The antibody Fv described here covers a mostly helical surface of the YfcL protein from Alteromonadaceae: two helices, the loop between them and the nearby N-terminus. All structures and binding outcomes below are computed predictions, and none comes from an assay.

Target sequence: MTEQQFIAYIEEIEQHFHQTVAEGSEQELFVSSYLNGHFDLMVSRALNLGIYSTEALDKAVRESLQQAFDNKELEPDDQQQVIRLWQRLNP

Starting Fv: VH: EVQLVESGGGLVKPGGSLRLSCAASGFTFSDYNMHWVRQTPEKRLEWVATITATESTTYFPDSVKGRFTISRDNAKNSLYLQMNSLRAEDTAVYYCARQGGNDSEELYAVMIVWGQGTTVTVSS VL: DIVMTQTPLSLSVTPGQPASISCKSSQRVLEFFGETFLNWYLQKPGQSPQLLIYYVSKRASGVPDRFSGSGSGTDFTLKISRVEAEDVGVYYCMQHDESQITFGGGTKVEIK

Numbering runs sequentially along each chain. Binder residues are marked VH or VL, and unmarked residues belong to the target. Each round is compared with the parent sequence, the best design so far.

What happens on mutating VH Tyr108 to Ile, where the CDR-H3 ring lies against target Ile51 and Ser53? The variant ranks lower and is set aside. It yields no reliable pose, so the cause is unclear.

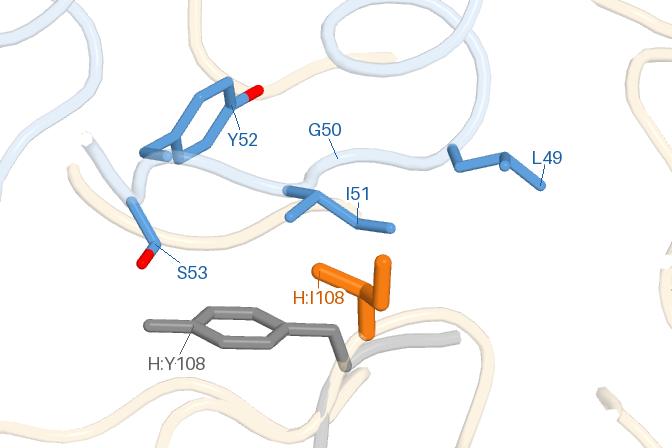
VH Tyr108 to Ile is overlaid on the parent pose near Ile51 and Ser53, with the old side chain gray, the new one orange and target residues blue. Here and below, any dashes link polar atoms that lie close in one sampled model; the text counts only contacts that most of the models share.

What about VH Ser56 to Gly with VL Phe32 to Tyr? The serine grazes Glu3, while the phenylalanine nestles among Met42, Arg45, Ala46, Leu49, Ile51 and Ala60. The pair underperforms in silico and is dropped. A hydroxyl may suit that largely nonpolar patch poorly, but the pose is uncertain and neither mutation is isolated.

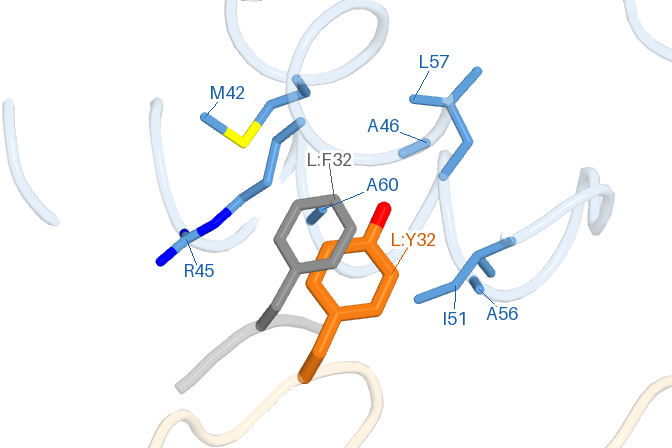
VL Phe32 to Tyr is shown among Met42, Ala46 and Ile51.

Does shortening VL Glu98 to Asp matter, given its packing and salt bridge with Arg45? The mutation is predicted to be neutral, and the parent sequence stays. Aspartate keeps both interactions, suggesting that either acid serves, and adds a backbone hydrogen bond to Asn48.

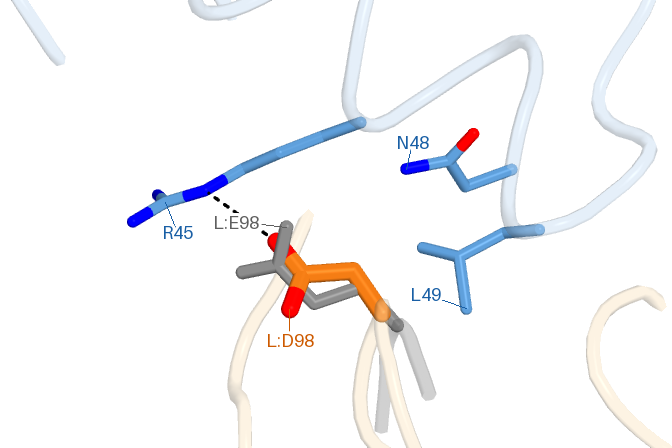
VL Glu98 to Asp appears beside Arg45 and Asn48.

What follows from VH Ala53 to Pro with VH Asn102 to Ser? The alanine scarcely reaches Glu3 and Tyr52, and the asparagine hydrogen-bonds to the Met1 backbone. The modelled interface improves, and both mutations carry forward. Proline packs against Glu3 and Tyr52, while serine only brushes Met1. The added packing may outweigh the lost bond, though the two effects cannot be separated.

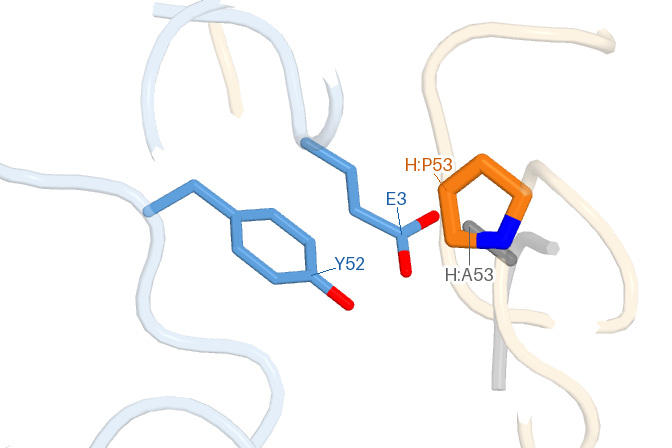
VH Ala53 to Pro is shown with Glu3 and Tyr52.

How does VL Glu98 to Asp fare in this new background, where glutamate still pairs with Arg45? It ranks about level and is not kept. The salt bridge and packing persist, so charge probably matters more than length.

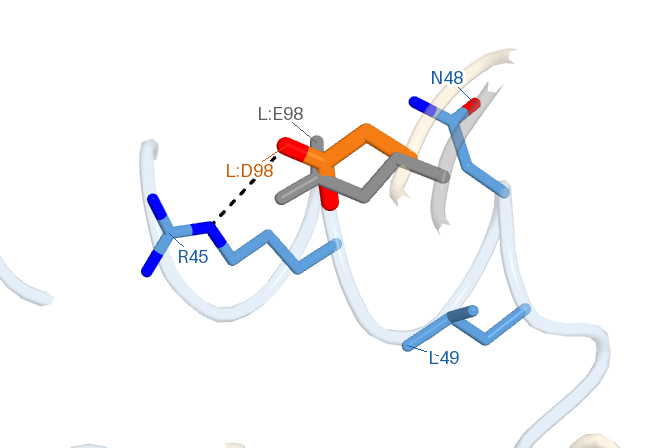
VL Glu98 to Asp is drawn near Arg45, Asn48 and Leu49.

What do VH Thr52 to Asn and VH Thr54 to Ser do in CDR-H2? The first threonine skims Glu3 and Tyr52. The second packs against Glu3 and Gln4 and bonds to Glu3 through side chain and backbone. The pair is predicted to stabilize the complex greatly and joins the parent sequence. Asparagine adds a hydrogen bond to Glu3, and serine keeps the existing bonds with less packing. Elsewhere, VH Ser56 loses its Glu3 bond and VL Glu98 gains one to Asn48. Better-placed donors around the Glu3 carboxylate are a plausible reason.

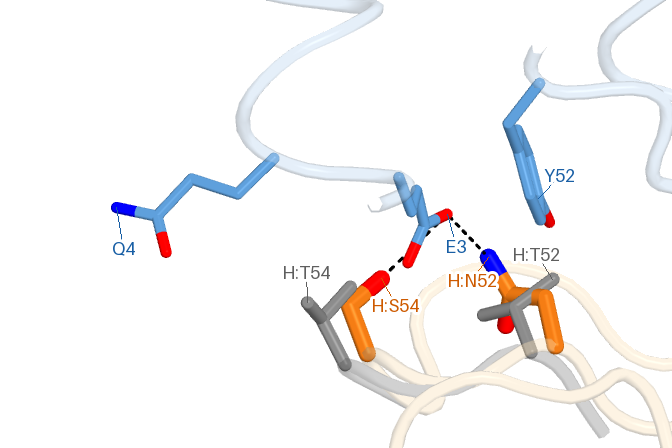
VH Thr52 to Asn and VH Thr54 to Ser appear with Glu3, Gln4 and Tyr52.

What if VH Asn33 to Asp accompanies VH Asn52 to Tyr, changing the hydrogen-bond partners of target Tyr52 and Glu3, respectively? The variant ranks far lower and is discarded. No dependable pose emerges, but replacing a compact donor with a ring while adding a charge may upset this polar network.

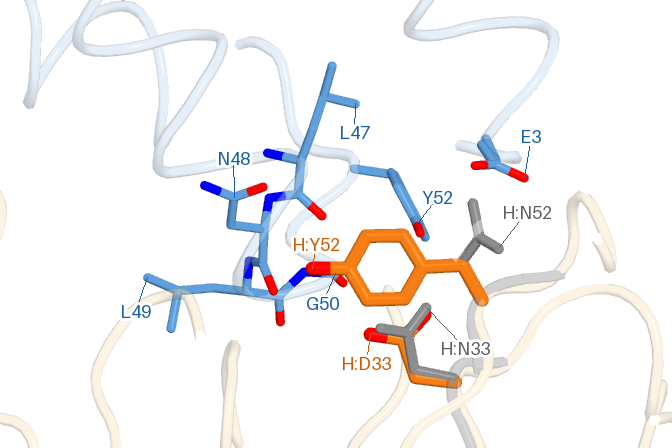
VH Asn33 to Asp and VH Asn52 to Tyr are overlaid on the parent pose near target Glu3 and Tyr52.

How does CDR-L1 respond to VL Phe33 to Trp, where the ring rests on Ile51, Ala56 and Ala60? The modelled interface holds roughly steady, and phenylalanine stays. Tryptophan lies against Ala56 and Lys59, apparently trading one packing surface for a comparable one.

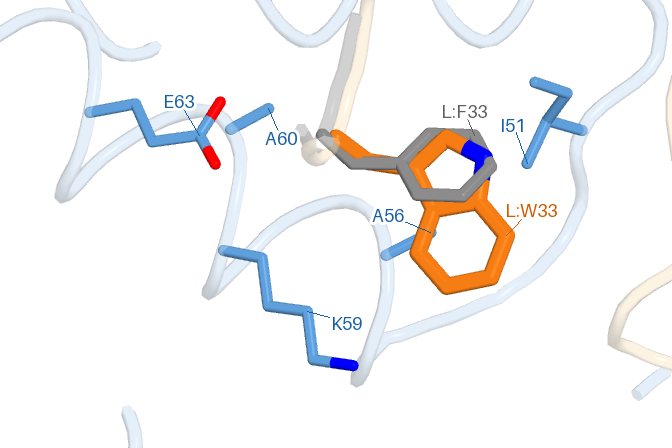
VL Phe33 to Trp is shown with Ile51, Ala56 and Lys59.

What comes of VH Pro53 to Arg with VL Phe32 to Tyr? Proline contacts Glu3 and Tyr52, and phenylalanine fills the patch around Ala46 and Leu49. The combination is predicted to be strongly deleterious and is rejected. Arginine bonds to the Met1 backbone, and tyrosine bonds to the Met42 backbone but leaves Leu49. VH Asn33, VH Asn52 and VH Ser54 each lose a hydrogen bond, and VL Glu31 nears the like-charged Glu63. The new bonds seem unable to repay these costs.

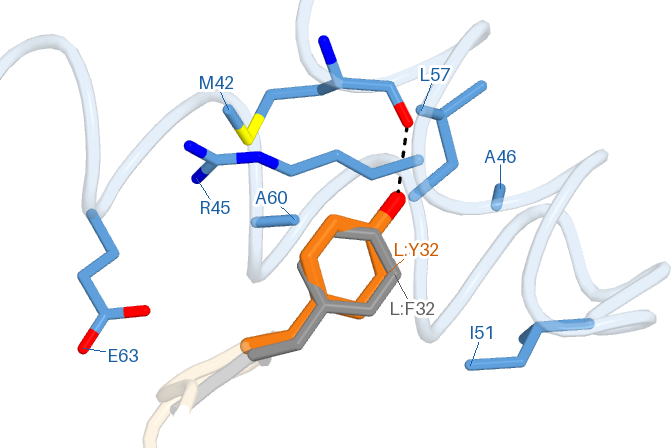
VL Phe32 to Tyr appears near Met42, Arg45 and Ala60.

Where does VH Tyr108 to Leu place, replacing the ring that meets Ile51 and Ser53? It outperforms the parent sequence in silico and is adopted. Leucine keeps both contacts, and VH Ala109 now also touches Ile51. Since isoleucine ranks lower in an earlier background, shape probably matters beyond hydrophobicity: leucine branches farther from the backbone.

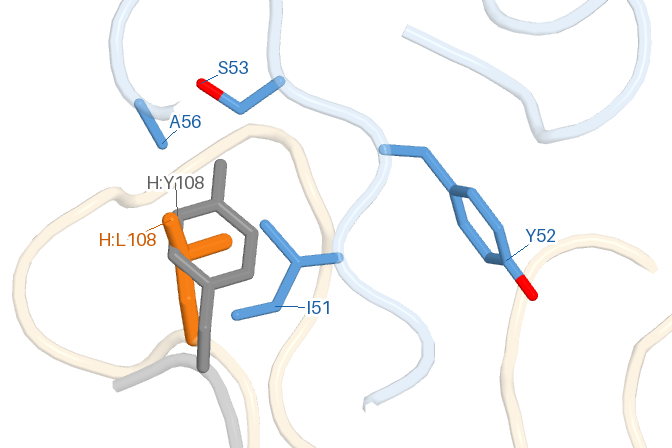
VH Tyr108 to Leu is drawn beside Ile51 and Ser53.

What is the effect of VH Asn33 to Asp with VL Gly34 to Lys? The asparagine hydrogen-bonds to Tyr52, and the glycine backbone to Glu63. The modelled interface deteriorates sharply, and neither is kept. Both bonds survive and aspartate adds packing against Tyr52, but VL Glu31 approaches Glu63. Repulsion may contribute, though the contacts do not fully explain so large a drop.

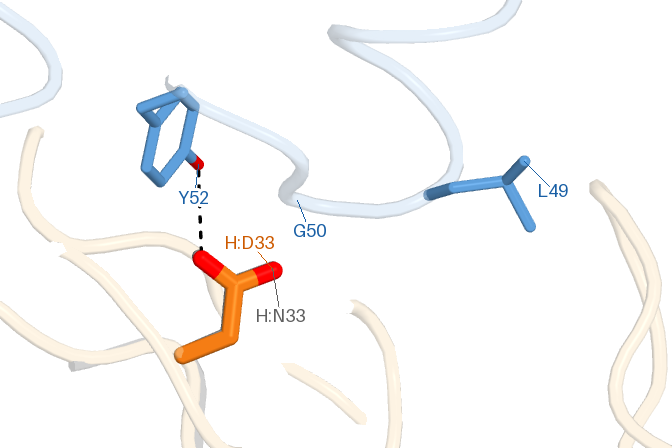
VH Asn33 to Asp is shown with Gly50 and Tyr52.

How about VH Ser54 to His, at a residue that holds Glu3 by both hydroxyl and backbone? This is predicted to destabilize the complex, so serine remains. Histidine still bonds to Glu3 but loses the backbone interaction, perhaps because its bulk prevents a close approach.

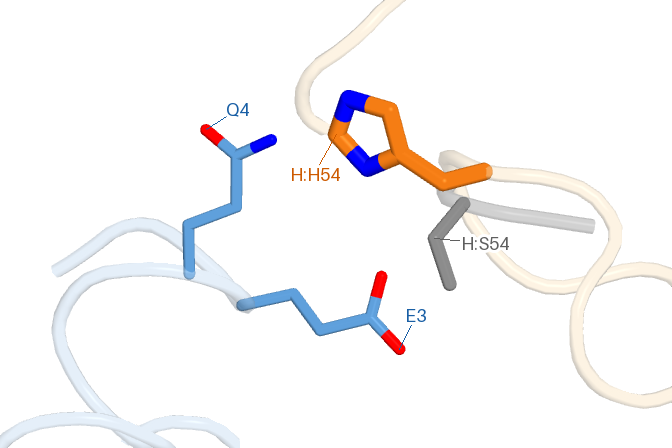
VH Ser54 to His appears beside Glu3 and Gln4.

What does VL Phe33 to Leu do at the contact with Ile51, Ala56 and Ala60? It underperforms by a wide margin in silico and is dropped. Leucine keeps both alanine contacts and gains a backbone bond to Lys59, but leaves Ile51, while VL Gly34 loses its bond to Glu63. Tryptophan also leaves Ile51 without penalty, so a shift of the binder loop may be the better explanation.

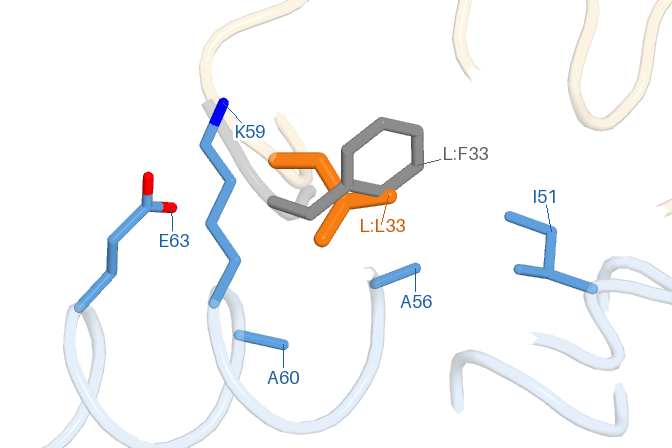
VL Phe33 to Leu is drawn with Ile51, Lys59 and Glu63.

And VH Leu108 to Pro, where leucine meets Ile51 and Ser53? The variant ranks lower, leaving leucine in place. Proline reaches only Ile51, and its constrained backbone may also fit CDR-H3 poorly.

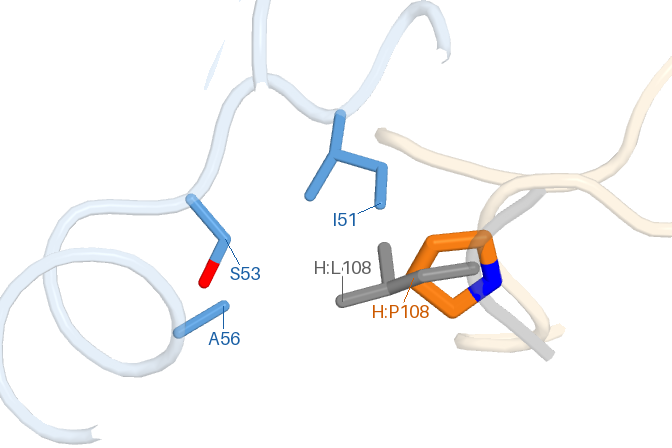
VH Leu108 to Pro is shown near Ile51 and Ser53.

What results from VH Asn33 to Val with VL Phe33 to Met? The asparagine bonds to Tyr52, and the phenylalanine covers Ile51, Ala56 and Ala60. Together they are predicted to be neutral and are not carried forward. Valine packs against Gly50 and Tyr52, while methionine retains Ile51 and Ala56. Packing may substitute for the hydrogen bond, or opposing effects may cancel.

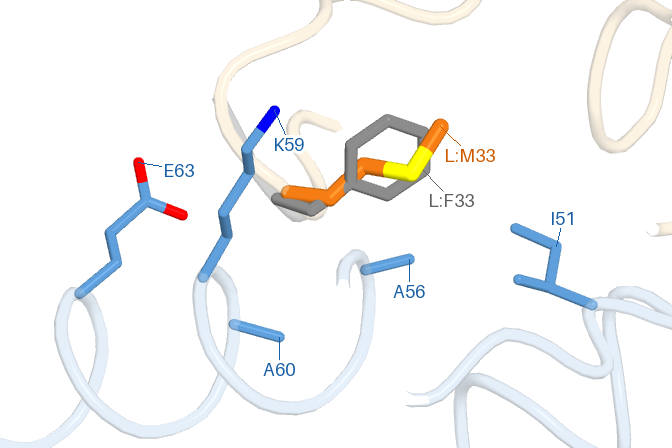
VL Phe33 to Met appears with Ile51, Ala56 and Ala60.

How do VH Gln99 to Arg and VL Phe37 to Arg fare? The glutamine bonds to the backbone of Leu49 and Gly50, and the phenylalanine leans on Leu49 and Ile51. The pair is predicted to destabilize the complex severely and is rejected. The pose is unresolved, but two long cations probably suit this nonpolar stretch poorly.

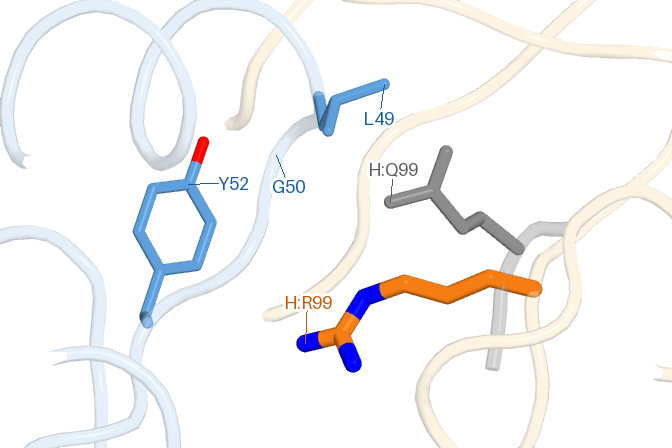
VH Gln99 to Arg is overlaid on the parent pose near Leu49, Gly50 and Tyr52.

What happens with VH Glu105 to Met and VL Phe32 to Thr? The glutamate sits near the like-charged Glu55, and the phenylalanine spans the patch between Met42 and Ala60. The modelled interface deteriorates, and the parent sequence stands. Methionine packs against Glu55 and Ala56, but threonine only grazes Arg45 and Leu49, with VL Phe33 taking over part of the patch. Losing the ring likely costs more than relieving the repulsion gains.

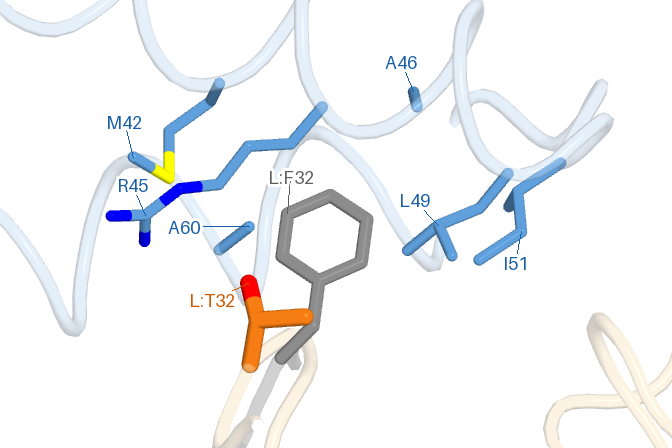
VL Phe32 to Thr is shown among Met42, Arg45 and Leu49.

The best design overall ranks far higher than the start and has a confidently predicted interface. It carries five mutations, all in VH: Thr52 to Asn, Ala53 to Pro, Thr54 to Ser, Asn102 to Ser and Tyr108 to Leu.

Final Fv: VH: EVQLVESGGGLVKPGGSLRLSCAASGFTFSDYNMHWVRQTPEKRLEWVATINPSESTTYFPDSVKGRFTISRDNAKNSLYLQMNSLRAEDTAVYYCARQGGSDSEELLAVMIVWGQGTTVTVSS VL: DIVMTQTPLSLSVTPGQPASISCKSSQRVLEFFGETFLNWYLQKPGQSPQLLIYYVSKRASGVPDRFSGSGSGTDFTLKISRVEAEDVGVYYCMQHDESQITFGGGTKVEIK

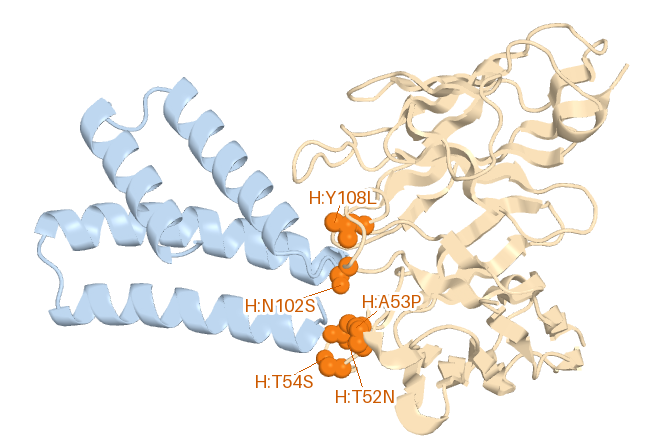
The final complex shows the target in pale blue and the binder in pale orange, with side chains that differ from the start as orange spheres.

Against this target, the predictions favor nonpolar cover around Leu49 and Ile51, supplied by VL Leu30, VL Phe32, VL Phe33, VL Phe37 and VH Leu108. Around Glu3 they favor compact donors, VH Asn52 and VH Ser54, flanking VH Pro53. Hydrogen bonds from VH Asn33 to target Tyr52, VH Tyr59 to Asn48 and VH Gln99 to the backbone of Leu49 and Gly50 support the modelled site, as does either acid at VL 98 facing Arg45. VL 33 accepts tryptophan, and methionine in the pairing tried.

The predictions disfavor leucine at VL 33, histidine at VH 54, and isoleucine or proline at VH 108. On the evidence of paired mutations alone, they also caution against replacing VL Phe32, placing bulky residues at VH 52 or VH 53, and adding charge at VH 33, VH 99, VL 34 or VL 37.